# Nanobody mutations against a Lactococcus lactis DUF5648 protein

The site on this DUF5648 domain-containing protein from Lactococcus lactis posed a mixed chemical problem. Tyrosine rings lay among serines and charged groups, so a binder had to cover aromatic surface while still providing partners for polar atoms.

Target sequence: MKIKTLVLATASVLAVGTVASINQTKASADSSMPVYRLYNNNTGEHFYTKNDYERTNLINAGWNYEGIGWYGFSSGAPVYRVYNPNARGGDHYYTKSKYEAQSLVSKGWRWDNNGAAAFYSAGNTNLYVAYNPNAQSGSHNYTANSFEQNSLLNAGWKYGSVAFSVAKAGTPSGTEMRPMTGNYWQY

Starting nanobody: QVKLEESGGGLVQAGGSLRLSCAASERARIVHAMAWFRQAPGAEREFVAVIYWRTGVTYYADSVKGRFTISRDNAKVTVYLQMNNLKREDTAVYFCAVSESSLDPDEAEEADYWGQGTQVTVSS

The predicted pose of the binder on its target:
Amino acid sequence: MKIKTLVLATASVLAVGTVASINQTKASADSSMPVYRLYNNNTGEHFYTKNDYERTNLINAGWNYEGIGWYGFSSGAPVYRVYNPNARGGDHYYTKSKYEAQSLVSKGWRWDNNGAAAFYSAGNTNLYVAYNPNAQSGSHNYTANSFEQNSLLNAGWKYGSVAFSVAKAGTPSGTEMRPMTGNYWQY
Amino acid sequence: QVKLEESGGGLVQAGGSLRLSCAASERARIVHAMAWFRQAPGAEREFVAVIYWRTGVTYYADSVKGRFTISRDNAKVTVYLQMNNLKREDTAVYFCAVSESSLDPDEAEEADYWGQGTQVTVSS
Repeated sequence: MKIKTLVLATASVLAVGTVASINQTKASADSSMPVYRLYNNNTGEHFYTKNDYERTNLINAGWNYEGIGWYGFSSGAPVYRVYNPNARGGDHYYTKSKYEAQSLVSKGWRWDNNGAAAFYSAGNTNLYVAYNPNAQSGSHNYTANSFEQNSLLNAGWKYGSVAFSVAKAGTPSGTEMRPMTGNYWQY
Repeated sequence: QVKLEESGGGLVQAGGSLRLSCAASERARIVHAMAWFRQAPGAEREFVAVIYWRTGVTYYADSVKGRFTISRDNAKVTVYLQMNNLKREDTAVYFCAVSESSLDPDEAEEADYWGQGTQVTVSS
């Protein structure tokens, strides 16, 4: 991970007692933060959150809780969640780029969490993304499970790559067969 | 190993147009973003435009908004820069950049691969 931290200088004391200047520091957070994975049977969309209230609210709204998708960090490179209300059934997208998020917002998307990070990217475990060009909702899937990723690519999902890093893979349910569908909401 | 080949530079009069191309040697699945940067003589390299591969959305430096358009050909992993209404201050070497992770205007050092550059010279 490249570190681009603005160095915060400590106040220097003149004369003999000069305090050493503040060096740029990188922060590495606790690596035990679960990121929950939920699935909407009606749209085929997966949703990812570290927030317990979001998880509970989605369960109460009928989303299937599939367990912990991965373990993340309490700080690191922010990953933003943006929402497309104009996609049929809605669609969420996750990006480390605030500029990509801003550009999507200018096209009518909404920036979740008032622009705050949905979760953080750090560590050495790959989190994969794949794109379904036939989906109207759930067009992107995120997983640390390489079997799930390869199954999606073999089923015709495109642009499989590493989206960001996490601390450790989770063991969510529903990682087996995810058939590619045409223009209808399926996963 | 991604290799980038830029083309389309040259000499053009102010108010004219040029189209730059940059072709990547690898498949799109390793590309998160492709961008153009430029460097005028004696200046720092500056951001011009970026396209984010998974969404197709674009972002532009203020100095080129409305005049430049970045676009892509997904099948070839190729990015284009259409430059209209060129001005003398657009004179620079234009570099294509690719990132497999993140490539934002203020993060040129995050680019994983750079092209060798193509000269654009705007006269008068």

All structures and binding effects here came from computation rather than measurement. Residues are numbered sequentially along each chain, without an antibody numbering scheme.

At the start, the nanobody's CDR2 lay against the target helix bearing Glu100, Ser103 and Leu104 and the strand residue Tyr93, while CDR3 met target Ser97 and Tyr99.

## T58S/D104E

CDR2 Thr58 made a backbone hydrogen bond to target Ser103. CDR3 Asp104 hydrogen-bonded to target Ser97 and lay against Tyr99. When T58S/D104E was introduced, predicted binding held steady, and the starting design remained the running best. Both replacements kept these contacts, plausibly because one bond needed only backbone and the other retained its carboxylate.

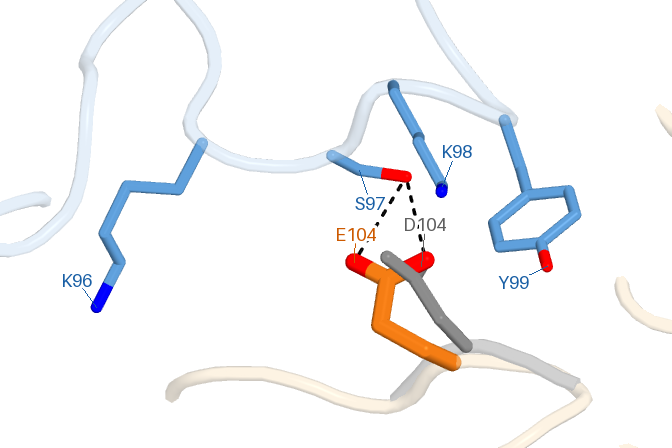
D104E near target Ser97 and Tyr99, with the old side chain gray, the new one orange and target residues blue. Each close-up shows one of several predicted models, with close polar atoms joined by dashes; only those that persist from model to model count as bonds in the text.

## W53M/R54S

In CDR2, Trp53 had no lasting target contact, while Arg54 touched target Tyr93 and Val129 and hydrogen-bonded to Ser161. As a result of W53M/R54S, predicted affinity was gained, and this variant became the running best.

Met53 packed against target Tyr159. Ser54 stayed on Tyr93 and bonded through its backbone to target His140. Binder His32 now bonded to Ser161, and framework Arg72 reached Tyr159. Two smaller side chains may have let the loop settle closer, though neither was tested alone.

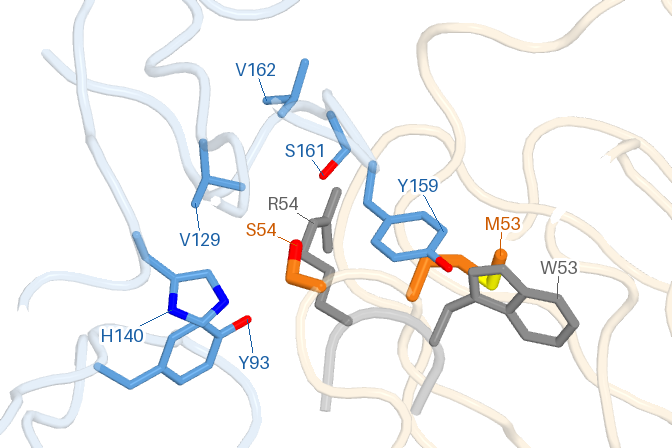
W53M/R54S with target Tyr93, His140, Tyr159 and Ser161.

## T55R/E107M

CDR2 Thr55 sat against target Tyr93 and Leu104 and hydrogen-bonded to the target's Glu100. CDR3 Glu107 had no persistent contact. For the binder carrying T55R/E107M, predicted association was strongly disfavored relative to the running best. No reliable complex emerged. Arginine may have been too long for threonine's snug position, although Met107 could also have contributed.

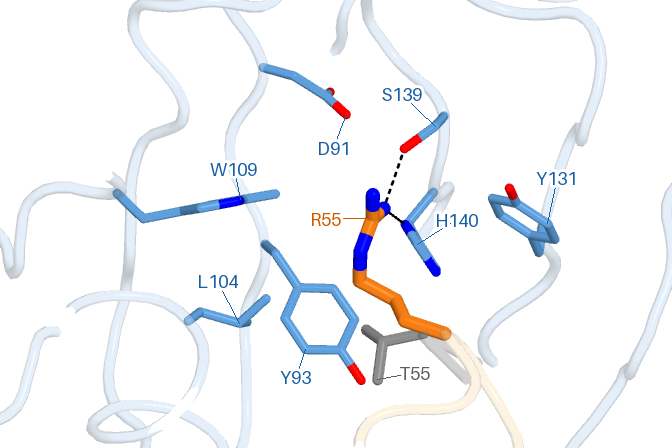
T55R with target Tyr93, Leu104 and His140.

## S54A/D104E

Binder Ser54 contacted target Tyr93 and His140, and Asp104 contacted target Ser97 and Tyr99. Computationally, the binder carrying S54A/D104E bound very unfavorably compared with the running best, and its placement was uncertain. The earlier tolerance of D104E cast suspicion on Ala54. However, alanine could have made the same backbone bond as serine, so the contacts did not explain the loss.

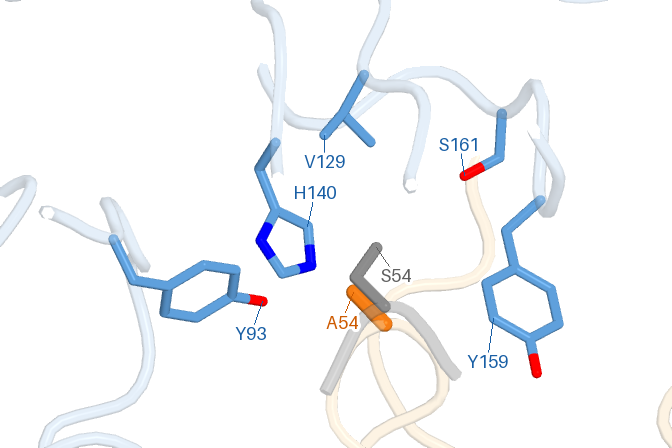
S54A with target Tyr93, His140 and Tyr159.

## D104I/P105F

In CDR3, Asp104 bonded to target Ser97, and both it and Pro105 rested on target Tyr99. The predicted interaction between the target and the D104I/P105F variant suffered badly, with no dependable binding arrangement. Isoleucine's side chain cannot hydrogen-bond, and phenylalanine lacks proline's backbone restraint. Either could have unsettled this contact.

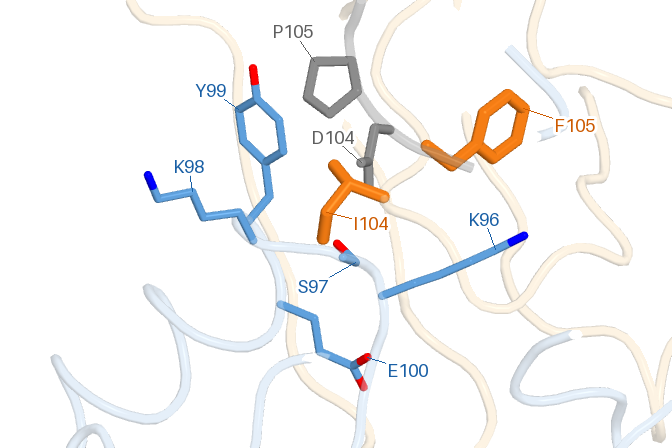
D104I/P105F laid onto the earlier design's pose, near target Ser97 and Tyr99.

## V57L/E110T

CDR2 Val57 nestled among the target's helical Glu100, Ser103, Leu104 and Lys107, while CDR3 Glu110 touched target Lys2. When V57L/E110T was introduced into the running best, predicted binding declined sharply, and the complex could not be modelled with confidence. Leucine may have crowded the helix, or losing an acid near Lys2 may have mattered.

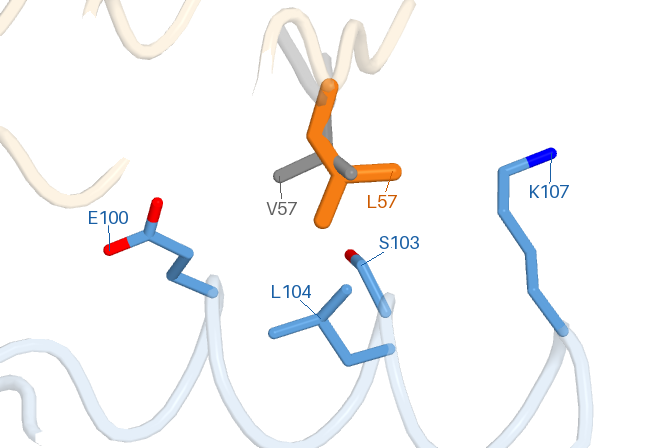
V57L with target Glu100, Ser103, Leu104 and Lys107.

## A108M/E110K

In CDR3, Ala108 had no regular target contact and Glu110 lay against target Lys2. As a result of A108M/E110K, some predicted affinity was lost. Neither new residue engaged the target. Binder Ser54 moved from target Tyr93 to Tyr131, and binder Val57 lost target Lys107. Repulsion between the new lysine and Lys2 was a plausible cause.

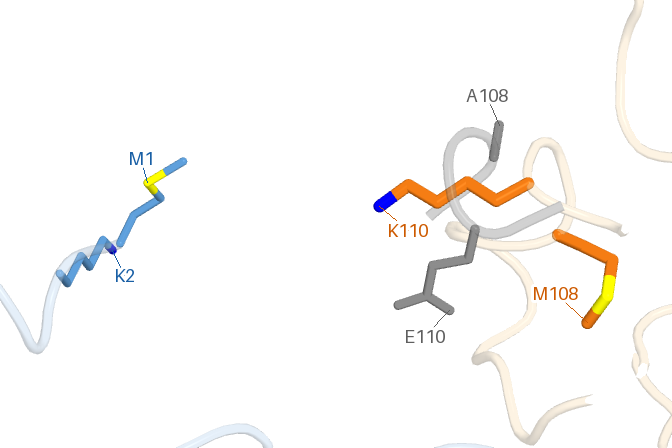
A108M/E110K with target Met1 and Lys2.

## S101F/E109P

CDR3 Ser101 grazed target Lys96 and Val162, and Glu109 brushed target Lys2. For the binder carrying S101F/E109P, predicted association was heavily disfavored, and no convincing pose was found. Such light contacts explained little, but a bulky ring or a backbone-restricting proline might have distorted CDR3.

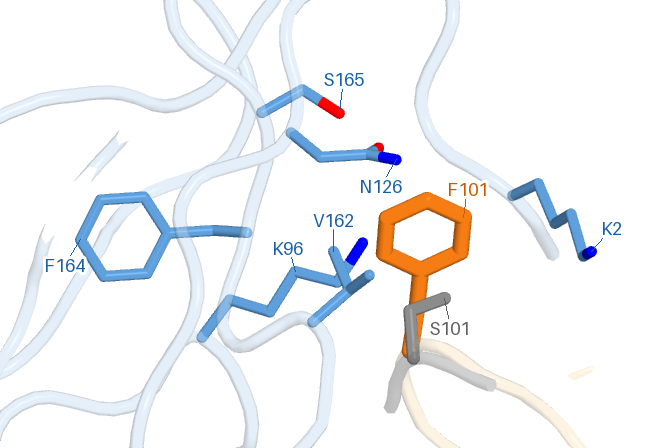
S101F laid onto the earlier design's pose, near target Lys96 and Val162.

## R29F/S102E

CDR1 Arg29 lightly touched target Gly160 and Ser161, as CDR3 Ser102 did target Lys96 and Ser97. Computationally, the R29F/S102E binder bound unfavorably compared with the running best. Phe29 found no stable partner. Glu102 packed against Lys96 and Ser97, but binder Asp104 lost its packing on Ser97, suggesting that the two acids competed for space.

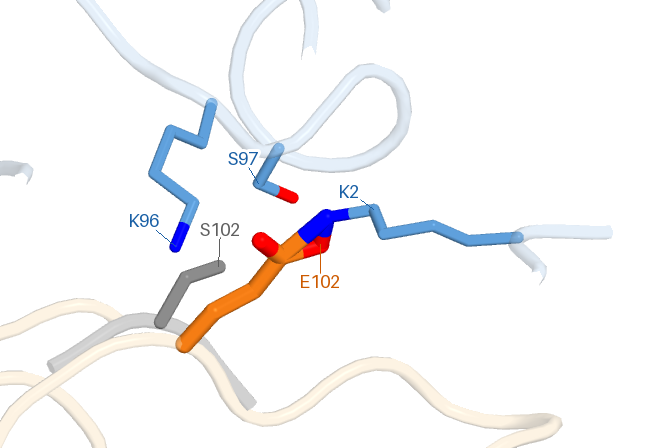
S102E with target Lys96 and Ser97.

## S54M/D104E

Binder Ser54 touched target Tyr93 and bonded to His140, while Asp104 engaged target Ser97 and Tyr99. The predicted interaction with the S54M/D104E variant suffered. Met54 spread over target Tyr93, Val129, His140 and Tyr159 but lacked the His140 bond. Glu104 kept Ser97 and bonded to the target's Lys98 backbone, leaving Tyr99. The extra packing may not have repaid the lost contacts.

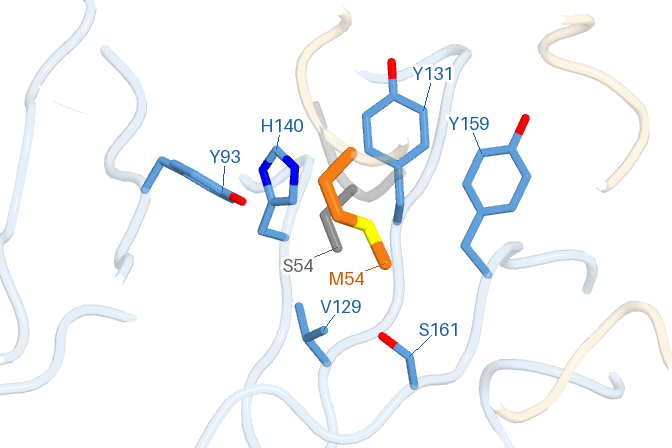
S54M with target Tyr93, Val129, His140 and Tyr159.

## I30L/H32Y

In CDR1, Ile30 and His32 both lay against target Ser161, and His32 hydrogen-bonded to it and to the Val162 backbone. When I30L/H32Y was introduced, predicted binding improved, giving a new running best.

Leu30 stayed on Ser161. Tyr32 hydrogen-bonded to target Tyr93, Thr95 and Glu100, with packing that included Val129 and Ser161 through Ala163. Its longer, hydroxyl-tipped ring probably helped by bridging strands and helix, although it was not tested alone. Binder Ser54 also moved from Tyr93 onto target Tyr131 and Tyr159, bonding to His140 through its side chain.

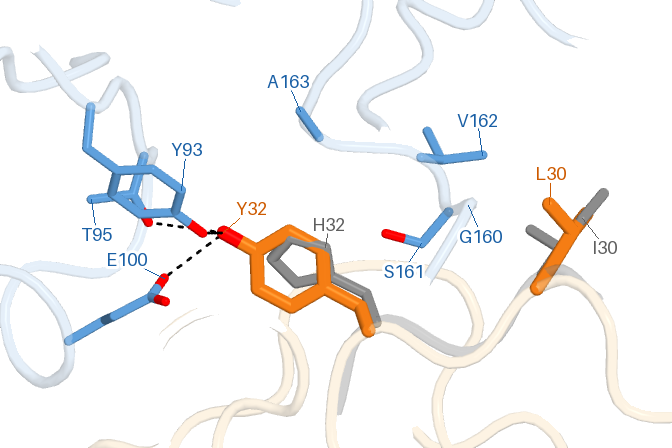
I30L/H32Y with target Tyr93, Thr95, Glu100 and Ser161.

## L30A/S102T

Binder Leu30 rested on target Ser161, and Ser102 skimmed target Lys96, Ser97 and Val162. As a result of L30A/S102T, predicted affinity was neither gained nor lost, and the running best stood. Ala30 still reached Ser161, and Thr102 packed against Lys96. Binder Asp106 gained a bond to target Tyr99 while Glu110 lost one to target Lys2, changes that may have cancelled.

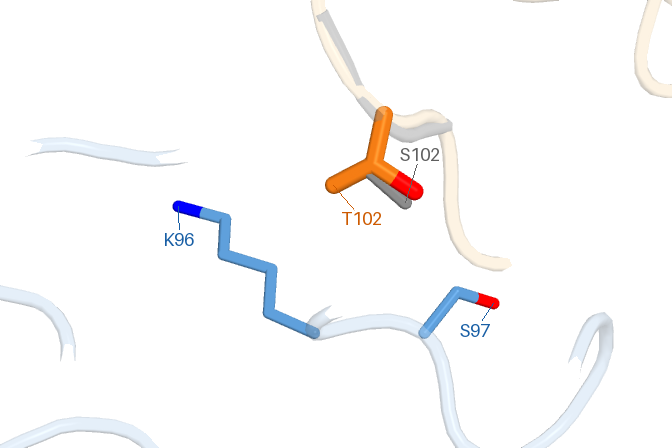
S102T with target Lys96 and Ser97.

## S54R/S101D

Binder Ser54 lay against target Tyr131 and Tyr159 and bonded to His140, while Ser101 touched target Val162. For the binder carrying S54R/S101D, predicted association was disfavored relative to the running best.

Arg54 bonded to target Ser161 and the Val162 backbone, and Asp101 formed a salt bridge with target Lys96. The pose shifted, however, and binder Tyr32 lost its bond to target Tyr93 and its packing on target Glu100. Arginine may have intruded on the surface Tyr32 occupied.

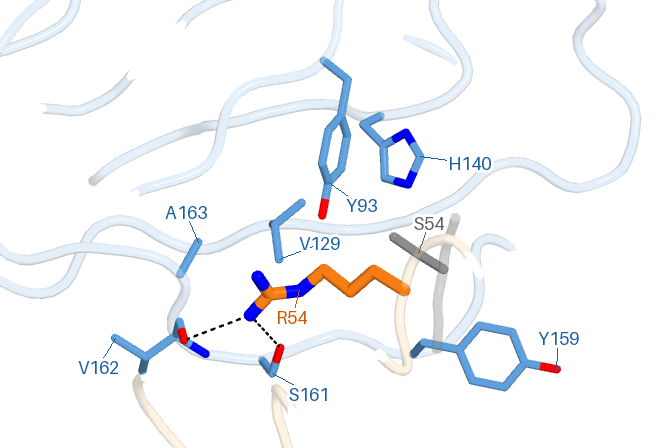
S54R with target Tyr93, Val129, Ser161 and Val162.

## Y32P/S101E

Binder Tyr32 bonded to target Tyr93, Thr95 and Glu100, and Ser101 touched target Val162. Computationally, the Y32P/S101E binder bound less favorably than the running best. Pro32 only grazed target Ser161 and Val162, and binder Met53 left target Tyr159. Glu101 formed a salt bridge with target Lys96, which apparently could not replace the tyrosine's network.

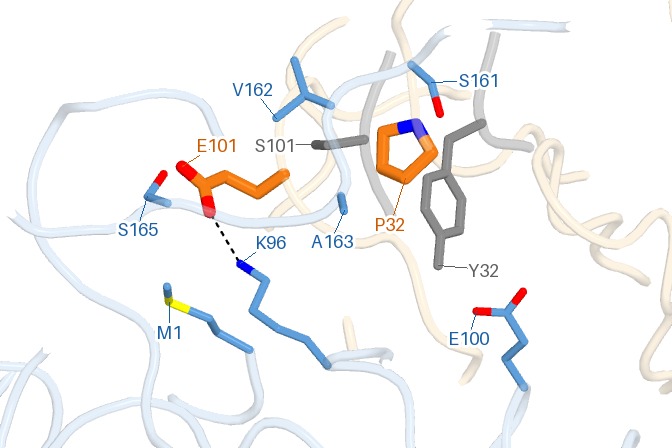
Y32P/S101E with target Lys96, Glu100, Ser161 and Val162.

## A28L/R29K

In CDR1, Ala28 had no sustained target contact, and Arg29 brushed target Leu153 and Gly160. The predicted interaction with the A28L/R29K variant benefited, and it became the running best.

Leu28 stayed clear of the target, and Lys29 made the same faint contacts as arginine. Binder Leu30 gained packing on target Tyr128, while Tyr32 lost its contacts with target Tyr93, Val129 and Ser161. CDR1 may have resettled, but the contacts gave no clear reason for the gain.

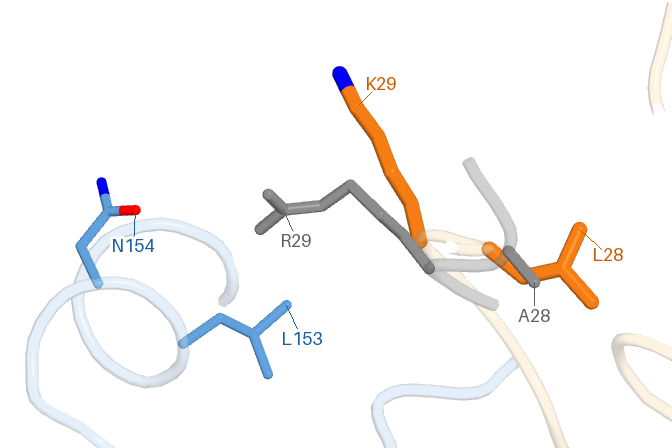
A28L/R29K with target Leu153 and Asn154.

## The resulting design

The best design overall combined W53M/R54S, I30L/H32Y and A28L/R29K. It was predicted to bind far better than the starting nanobody, with a confidently modelled interface.

Final sequence: QVKLEESGGGLVQAGGSLRLSCAASERLKLVYAMAWFRQAPGAEREFVAVIYMSTGVTYYADSVKGRFTISRDNAKVTVYLQMNNLKREDTAVYFCAVSESSLDPDEAEEADYWGQGTQVTVSS

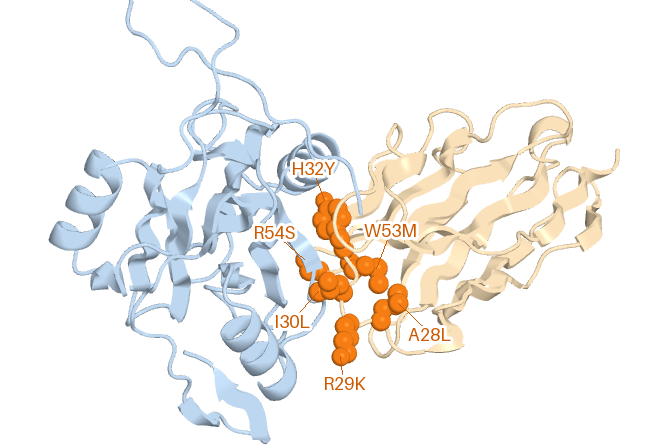
The final complex, with the target pale blue, the binder pale orange and side chains that differ from the start shown as orange spheres.

## What the predictions favored at this site

In CDR1, the predictions favored tyrosine at binder position 32, bonding to target Thr95 and Glu100, with Leu30 against target Tyr128 and Ser161. In CDR2, they favored flexible Met53 on target Tyr159 and small, polar Ser54 at target His140. Compact Thr55 and Val57 fitted the target helix. In CDR3, an acid at 104 served target Ser97, Pro105 covered target Tyr99, and Glu110 and Asp112 met target Lys2.

Because mutations came in pairs, the cautions are tentative. The predictions argued against replacing binder Ser54 or Tyr32, enlarging Thr55 or Val57, making position 104 hydrophobic, or putting a positive charge at 110. Neither variant with a salt bridge from position 101 to target Lys96 improved predicted binding, so preserving the fit of CDR1 and CDR2 appeared to matter more than adding that charge pair.